Refining a minibinder against a DUF1232 protein

The target is a DUF1232 domain-containing protein from Eubacteriales.

Target sequence: MNGNYANCYSETSFWDKIRQEGKMAGETLCQKAFVLYYILERENLPESVKGEITEALGYFISPDDVIPDFVPAVGYTDDMDKIMEALKNVAEYVDEEVNQKASEMMHKVFPT

Starting binder sequence: QSSYFKGKAYSLRDRKFIELLADDIRFDARKSPEGAREFVEILKEKFPEYADVLEDIRRELGL

Predicted structure:
Amino acid sequence: MNGNYANCYSETSFWDKIRQEGKMAGETLCQKAFVLYYILERENLPESVKGEITEALGYFISPDDVIPDFVPAVGYTDDMDKIMEALKNVAEYVDEEVNQKASEMMHKVFPT
Amino acid sequence: QSSYFKGKAYSLRDRKFIELLADDIRFDARKSPEGAREFVEILKEKFPEYADVLEDIRRELGL
Repeated sequence: MNGNYANCYSETSFWDKIRQEGKMAGETLCQKAFVLYYILERENLPESVKGEITEALGYFISPDDVIPDFVPAVGYTDDMDKIMEALKNVAEYVDEEVNQKASEMMHKVFPT
Repeated sequence: QSSYFKGKAYSLRDRKFIELLADDIRFDARKSPEGAREFVEILKEKFPEYADVLEDIRRELGL
């Protein structure tokens, strides 16, 4: 069900990745990763939803084995693809609180 | 809600995801309209079930 990438997920590794590589990953990818992270913090989350999220975030945390197939002008990478697929599957768990927390974290990481 | 939902029945999940996509497209458009247009085309390829609503978003944003 879950691939090998859920095992790569930990809260510490996620924030280390953001701290070390967030600028290169880009604002859109990080914002989506934060949305998934804050969904994962919700109480009473179904195990399947937790699995979807940890698989995608584990993939994001892991060094890519493959250089992007192309250098996309908008930065739509394999990491973005995995995160967006997970977001589509779990979008019903996005609410105002999740969005607010993600927005606050975006302002800390990408001050504007 | 935006007009791109008019005349279509979308589940709660789909509506929320489409709104996230619209926000991403708006953000990209602020930085680069050309980049935002490319992003819309990528999204249409990745999520063909949303191609029509993504095209409506593009048009509403003037992309």

All structures and outcomes described here are computed predictions, and none has been measured in the laboratory.

The first step mutates binder leucine 21 to phenylalanine. This leucine, in helix 1, only grazes target Met84. The variant is predicted to bind much worse than the starting design. The model finds no reliable placement for it, perhaps because a rigid ring does not fit here.

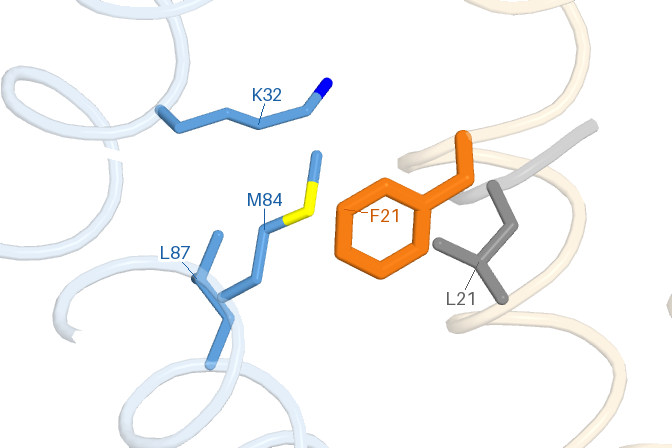
Leucine 21 to phenylalanine near target Lys32, Met84 and Leu87, with the old side chain gray, the new one orange and target residues blue. Here and below, any dashes link polar atoms that lie close in one sampled model; the text follows the consensus of the predictions, so the two can differ.

Next, binder phenylalanine 17 is changed to tryptophan. The phenylalanine, also in helix 1, rests against target Met84, Leu87 and Lys88. The mutation is predicted to diminish binding. Tryptophan keeps the same partners, but binder Arg13 loses contact with target Lys88 and Asn89, suggesting that the larger ring disturbs its surroundings.

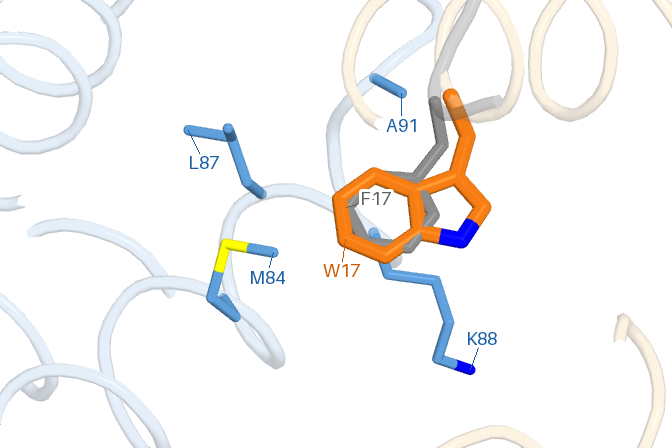
Phenylalanine 17 to tryptophan, with target Met84, Leu87, Lys88 and Ala91.

Further along helix 1, binder Phe27 lies against target Glu27. Mutating phenylalanine 27 to tyrosine leaves predicted binding about the same. Tyrosine keeps the contact and adds a hydrogen bond to the glutamate, which may only replace one the acid would otherwise make with water.

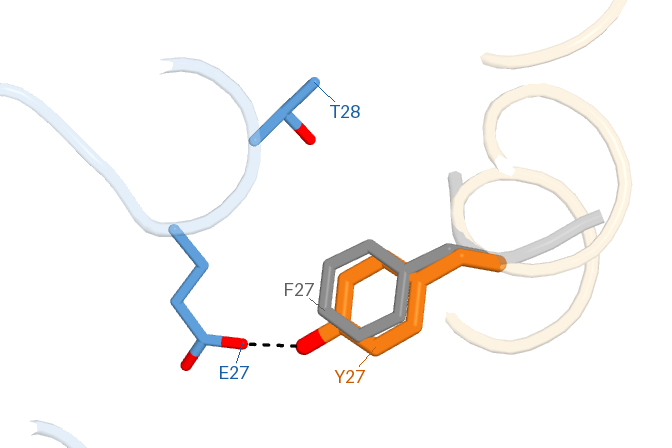
Phenylalanine 27 to tyrosine, with target Glu27 and Thr28.

The next step mutates binder leucine 21 to isoleucine, again at the light contact with target Met84. The variant is predicted to bind about as well as the start. Isoleucine sits more firmly on Met84, and binder Leu20 now meets target Leu87. The site apparently tolerates a side chain of leucine's size, though the added contacts bring no clear benefit.

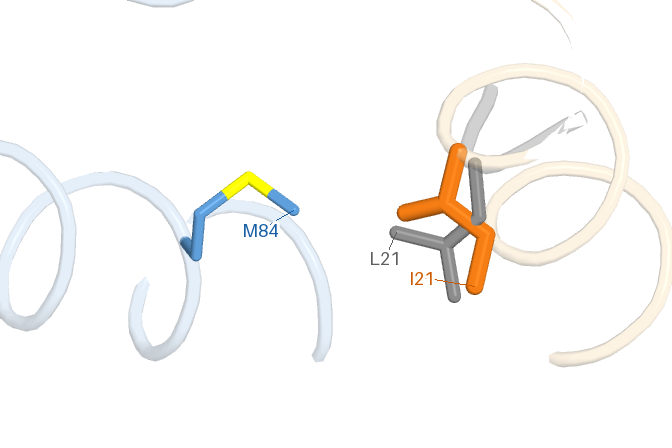
Leucine 21 to isoleucine, with target Met84.

In helix 2, binder Lys46 leans on target Tyr76 and forms a salt bridge with Asp81. Changing lysine 46 to arginine is predicted to boost binding. Arginine packs against Asp81 and forms salt bridges with both Asp81 and Glu85, probably because its broad, charged tip can span the neighboring acids. This becomes the best design so far, and later steps build on it.

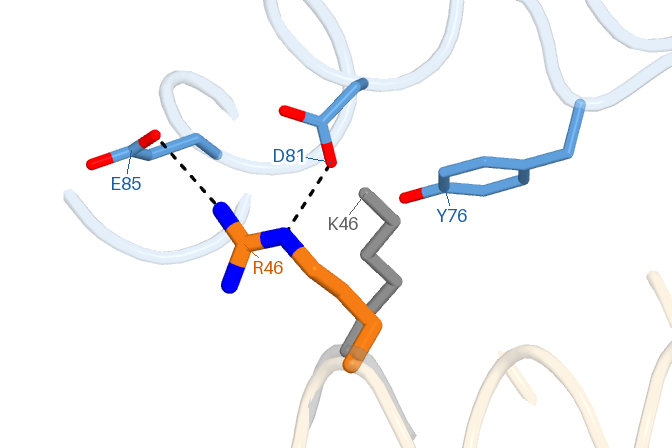
Lysine 46 to arginine, with target Tyr76, Asp81 and Glu85.

Two binder mutations then come together, arginine 13 to methionine and glutamate 38 to leucine. Arg13, in helix 1, contacts target Lys88, Asn89 and Ala91, while Glu38, in helix 2, just brushes Ala73. The pair is predicted to diminish binding sharply. No dependable complex emerges, and although both mutations trade a charge for a hydrophobic group, their effects cannot be separated.

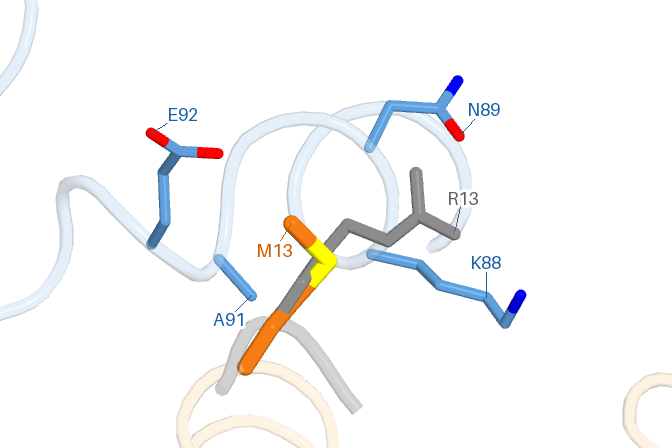
Arginine 13 to methionine, with target Lys88, Asn89, Ala91 and Glu92.

Another step pairs binder arginine 13 to lysine with lysine 16 to arginine. Arg13 has the contacts just described, and Lys16, a turn away, lies along target Ala91, Glu92 and Val94, hydrogen bonding to the backbone of the latter two. Predicted binding is essentially unchanged. Lys13 retains Asn89 and Ala91, and Arg16 reproduces the old contacts, so a long, positive donor of either kind seems to serve at position 16. Neither mutation is kept.

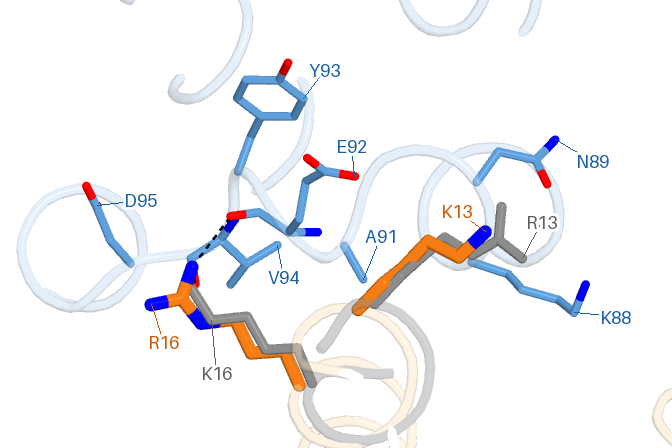
Lysine 16 to arginine and arginine 13 to lysine, with target Lys88, Asn89 and Ala91 through Asp95.

In the loop after helix 2, binder Tyr50 rests on target Lys88. With tyrosine 50 changed to aspartate, the design is predicted to bind far worse. Aspartate forms a salt bridge with Lys88, and binder Phe47 and Glu49 gain packing, while Arg13 shifts from target Lys88 to Glu92. An exposed charge pair is probably a poor substitute for a ring covering the lysine's hydrocarbon stem.

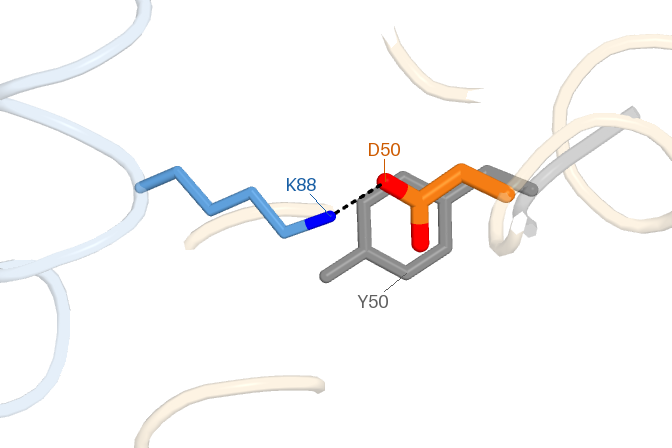
Tyrosine 50 to aspartate, with target Lys88.

The following step mutates binder phenylalanine 17 to isoleucine, replacing the ring that lies on target Met84, Leu87 and Lys88. This is predicted to diminish binding greatly, and the model cannot place the binder with confidence. Since tryptophan also loses ground, the patch seems to favor a flat ring of phenylalanine's size.

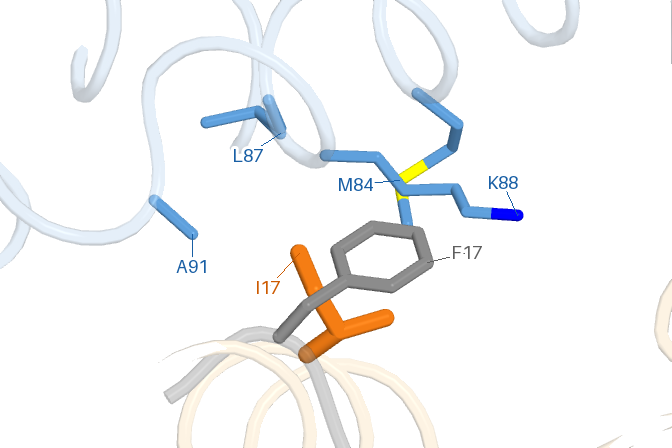
Phenylalanine 17 to isoleucine, with target Met84, Leu87, Lys88 and Ala91.

Binder leucine 12 to valine is then combined with arginine 46 to leucine. Leu12, in helix 1, touches target Glu92, and Arg46 bridges Asp81 and Glu85. The variant is predicted to bind much worse and has no convincing docked structure. Leucine cannot form the salt bridges, a likely cause, but the shorter residue at position 12 may contribute.

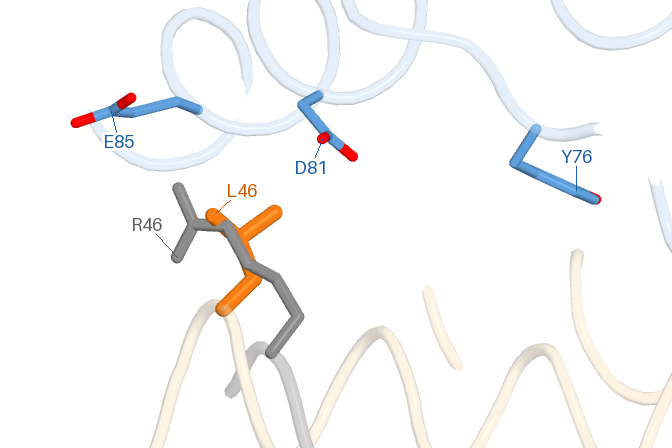
Arginine 46 to leucine, with target Tyr76, Asp81 and Glu85.

The next pair is binder aspartate 28 to tyrosine and arginine 46 to glycine. Asp28, in helix 1, scarcely reaches target Thr28, while Arg46 holds the same acids as before. Together the mutations are predicted to diminish binding severely, leaving the binder's position uncertain. Glycine removes the charge and tends to loosen helices, though the bulky tyrosine could also be responsible.

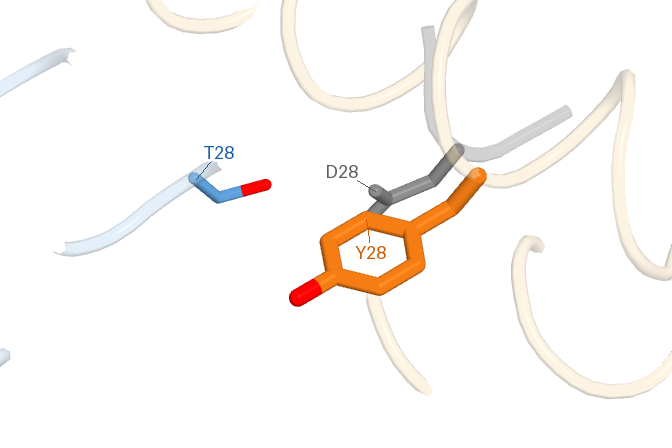
Aspartate 28 to tyrosine, with target Thr28.

Binder leucine 21 to methionine is next tried with aspartate 28 to glutamate. The old residues make only glancing contact with target Met84 and Thr28, respectively. This design is predicted to bind better. Met21 still only grazes Met84, but Glu28 hydrogen bonds to Thr28. Binder Leu20, Asp24 and Phe47 also gain contact with target Leu87, Thr28 and Met84, respectively. Glutamate's longer reach and methionine's flexibility may both help, but neither is tested alone. Both join Arg46 in the best design so far.

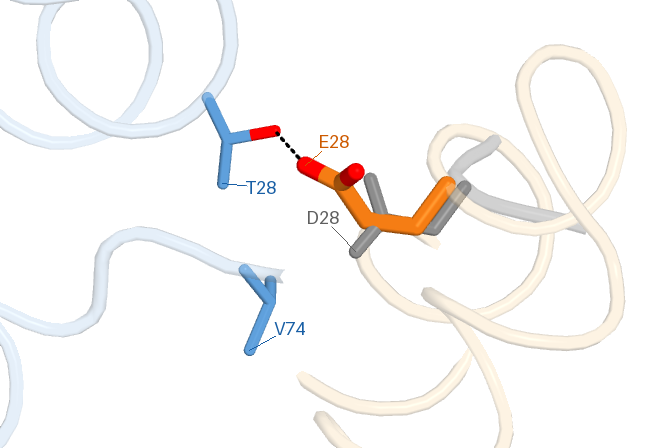
Aspartate 28 to glutamate, with target Thr28 and Val74.

In helix 2, binder Ile42 sits against target Tyr76. Mutating isoleucine 42 to histidine gives a design that is predicted to bind worse. Histidine keeps that contact and adds a hydrogen bond to target Asp81, but a polar ring may be a poorer partner for the tyrosine than a hydrophobic side chain.

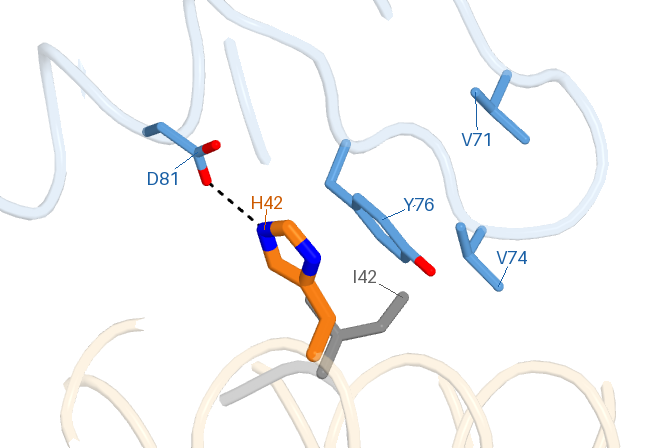
Isoleucine 42 to histidine, with target Val71, Val74, Tyr76 and Asp81.

A further step combines binder arginine 13 to alanine with aspartate 24 to serine. Arg13 now touches target Asn89 and Ala91, and Asp24, in helix 1, contacts Thr28 and forms a salt bridge with Lys32. Little change in binding is predicted. Ala13 touches Glu92 and Ser24 hydrogen bonds to Lys32. Binder Leu20 gains contact with target Lys32 and Val35, including a backbone hydrogen bond to Lys32, while Phe47 leaves target Glu85. The new contacts may offset those lost, and the pair is not kept.

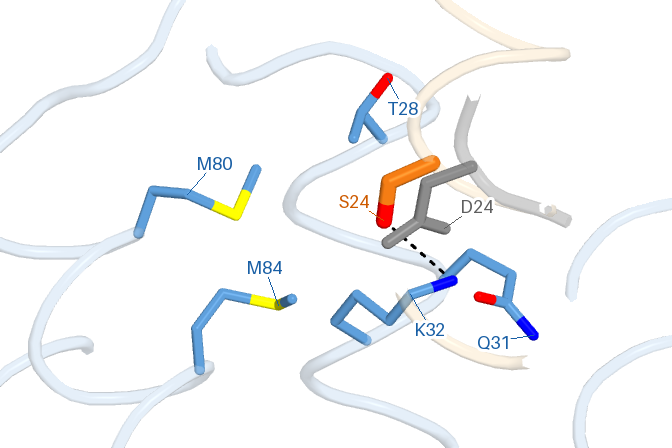
Aspartate 24 to serine, with target Thr28, Gln31, Lys32, Met80 and Met84.

Binder lysine 16 is then changed to tryptophan. The lysine contacts target Ala91, Glu92 and Val94 and bonds to the backbone there. The mutation is predicted to diminish binding. Tryptophan lies against Val35, Leu87, Ala91 and Val94 but makes no backbone hydrogen bonds. Other contacts rearrange, with binder Asp24 losing its packing on target Thr28 and Lys32. The added hydrophobic contact apparently does not repay these losses.

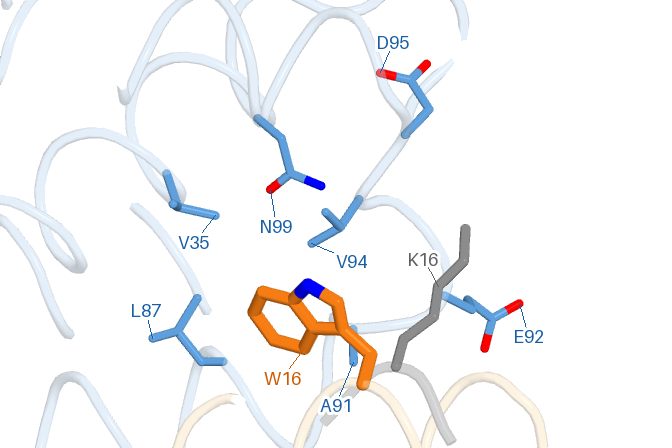
Lysine 16 to tryptophan, with target Val35, Leu87, Ala91, Glu92, Val94, Asp95 and Asn99.

Binder tyrosine 4 to phenylalanine is paired with leucine 61 to tyrosine. Tyr4, in a loop, and Leu61, in helix 3, have no lasting contact with the target. The variant is predicted to bind about equally well. The new residues also stay clear of the target, which probably explains the lack of effect, and neither is kept.

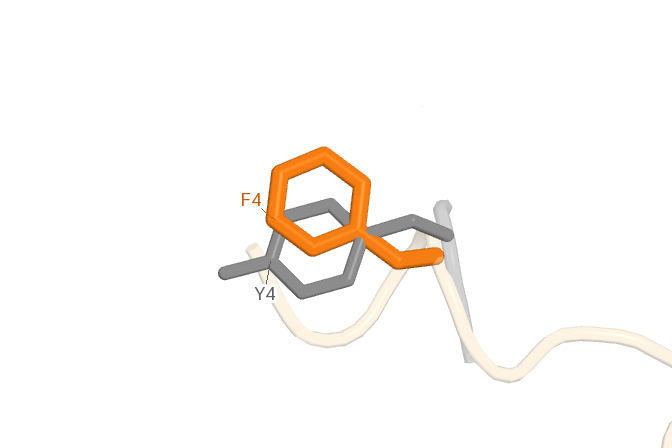
Tyrosine 4 to phenylalanine, with no target residue close enough to be drawn.

Another step mutates binder lysine 16 to leucine, at the contact with target Ala91, Glu92 and Val94. The design is predicted to bind worse. Leucine still touches Ala91 and Glu92 but loses Val94 and the backbone hydrogen bonds, and binder Phe47 leaves target Glu85. Arginine preserves those bonds and the predicted binding, whereas leucine and tryptophan preserve neither, so the bonds probably matter.

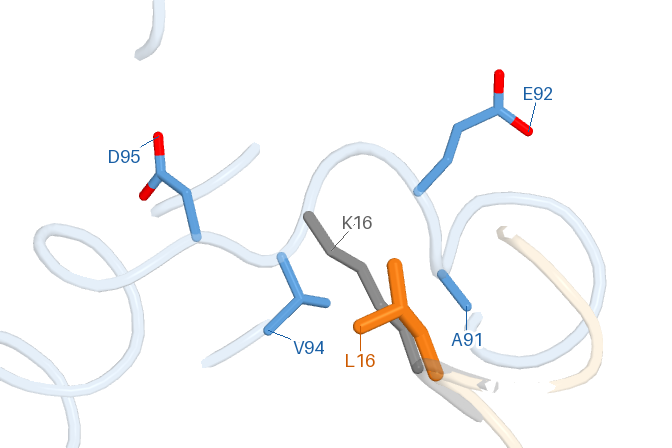
Lysine 16 to leucine, with target Ala91, Glu92, Val94 and Asp95.

The best design overall carries lysine 46 to arginine, leucine 21 to methionine and aspartate 28 to glutamate. It has a confidently modelled interface and is predicted to bind much better than the start.

Final binder sequence: QSSYFKGKAYSLRDRKFIELMADDIRFEARKSPEGAREFVEILKERFPEYADVLEDIRRELGL

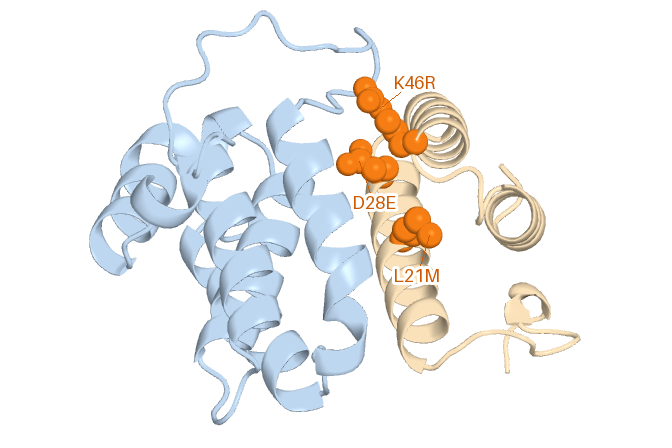
The final complex, with the target pale blue, the binder pale orange and the side chains that differ from the start as orange spheres.

For this target, the predictions favor phenylalanine at binder position 17, against target Met84, Leu87 and Lys88, and tyrosine at 50, over Lys88. They favor a long, positive donor at 16 for the backbone of target Glu92 and Val94, arginine at 46 near Asp81 and Glu85, and hydrophobic isoleucine at 42 against Tyr76. Methionine at 21 and glutamate at 28, the latter reaching target Thr28, are favored as a pair. Binder positions 13, 24 and 27 accept some substitutions.

The predictions disfavor phenylalanine at 21, a larger ring or branched side chain at 17, hydrophobic replacements at 16 and probably loss of the charge at 46. They also argue against trading the packing residues at 42 and 50 for polar ones, even when a new hydrogen bond or salt bridge forms.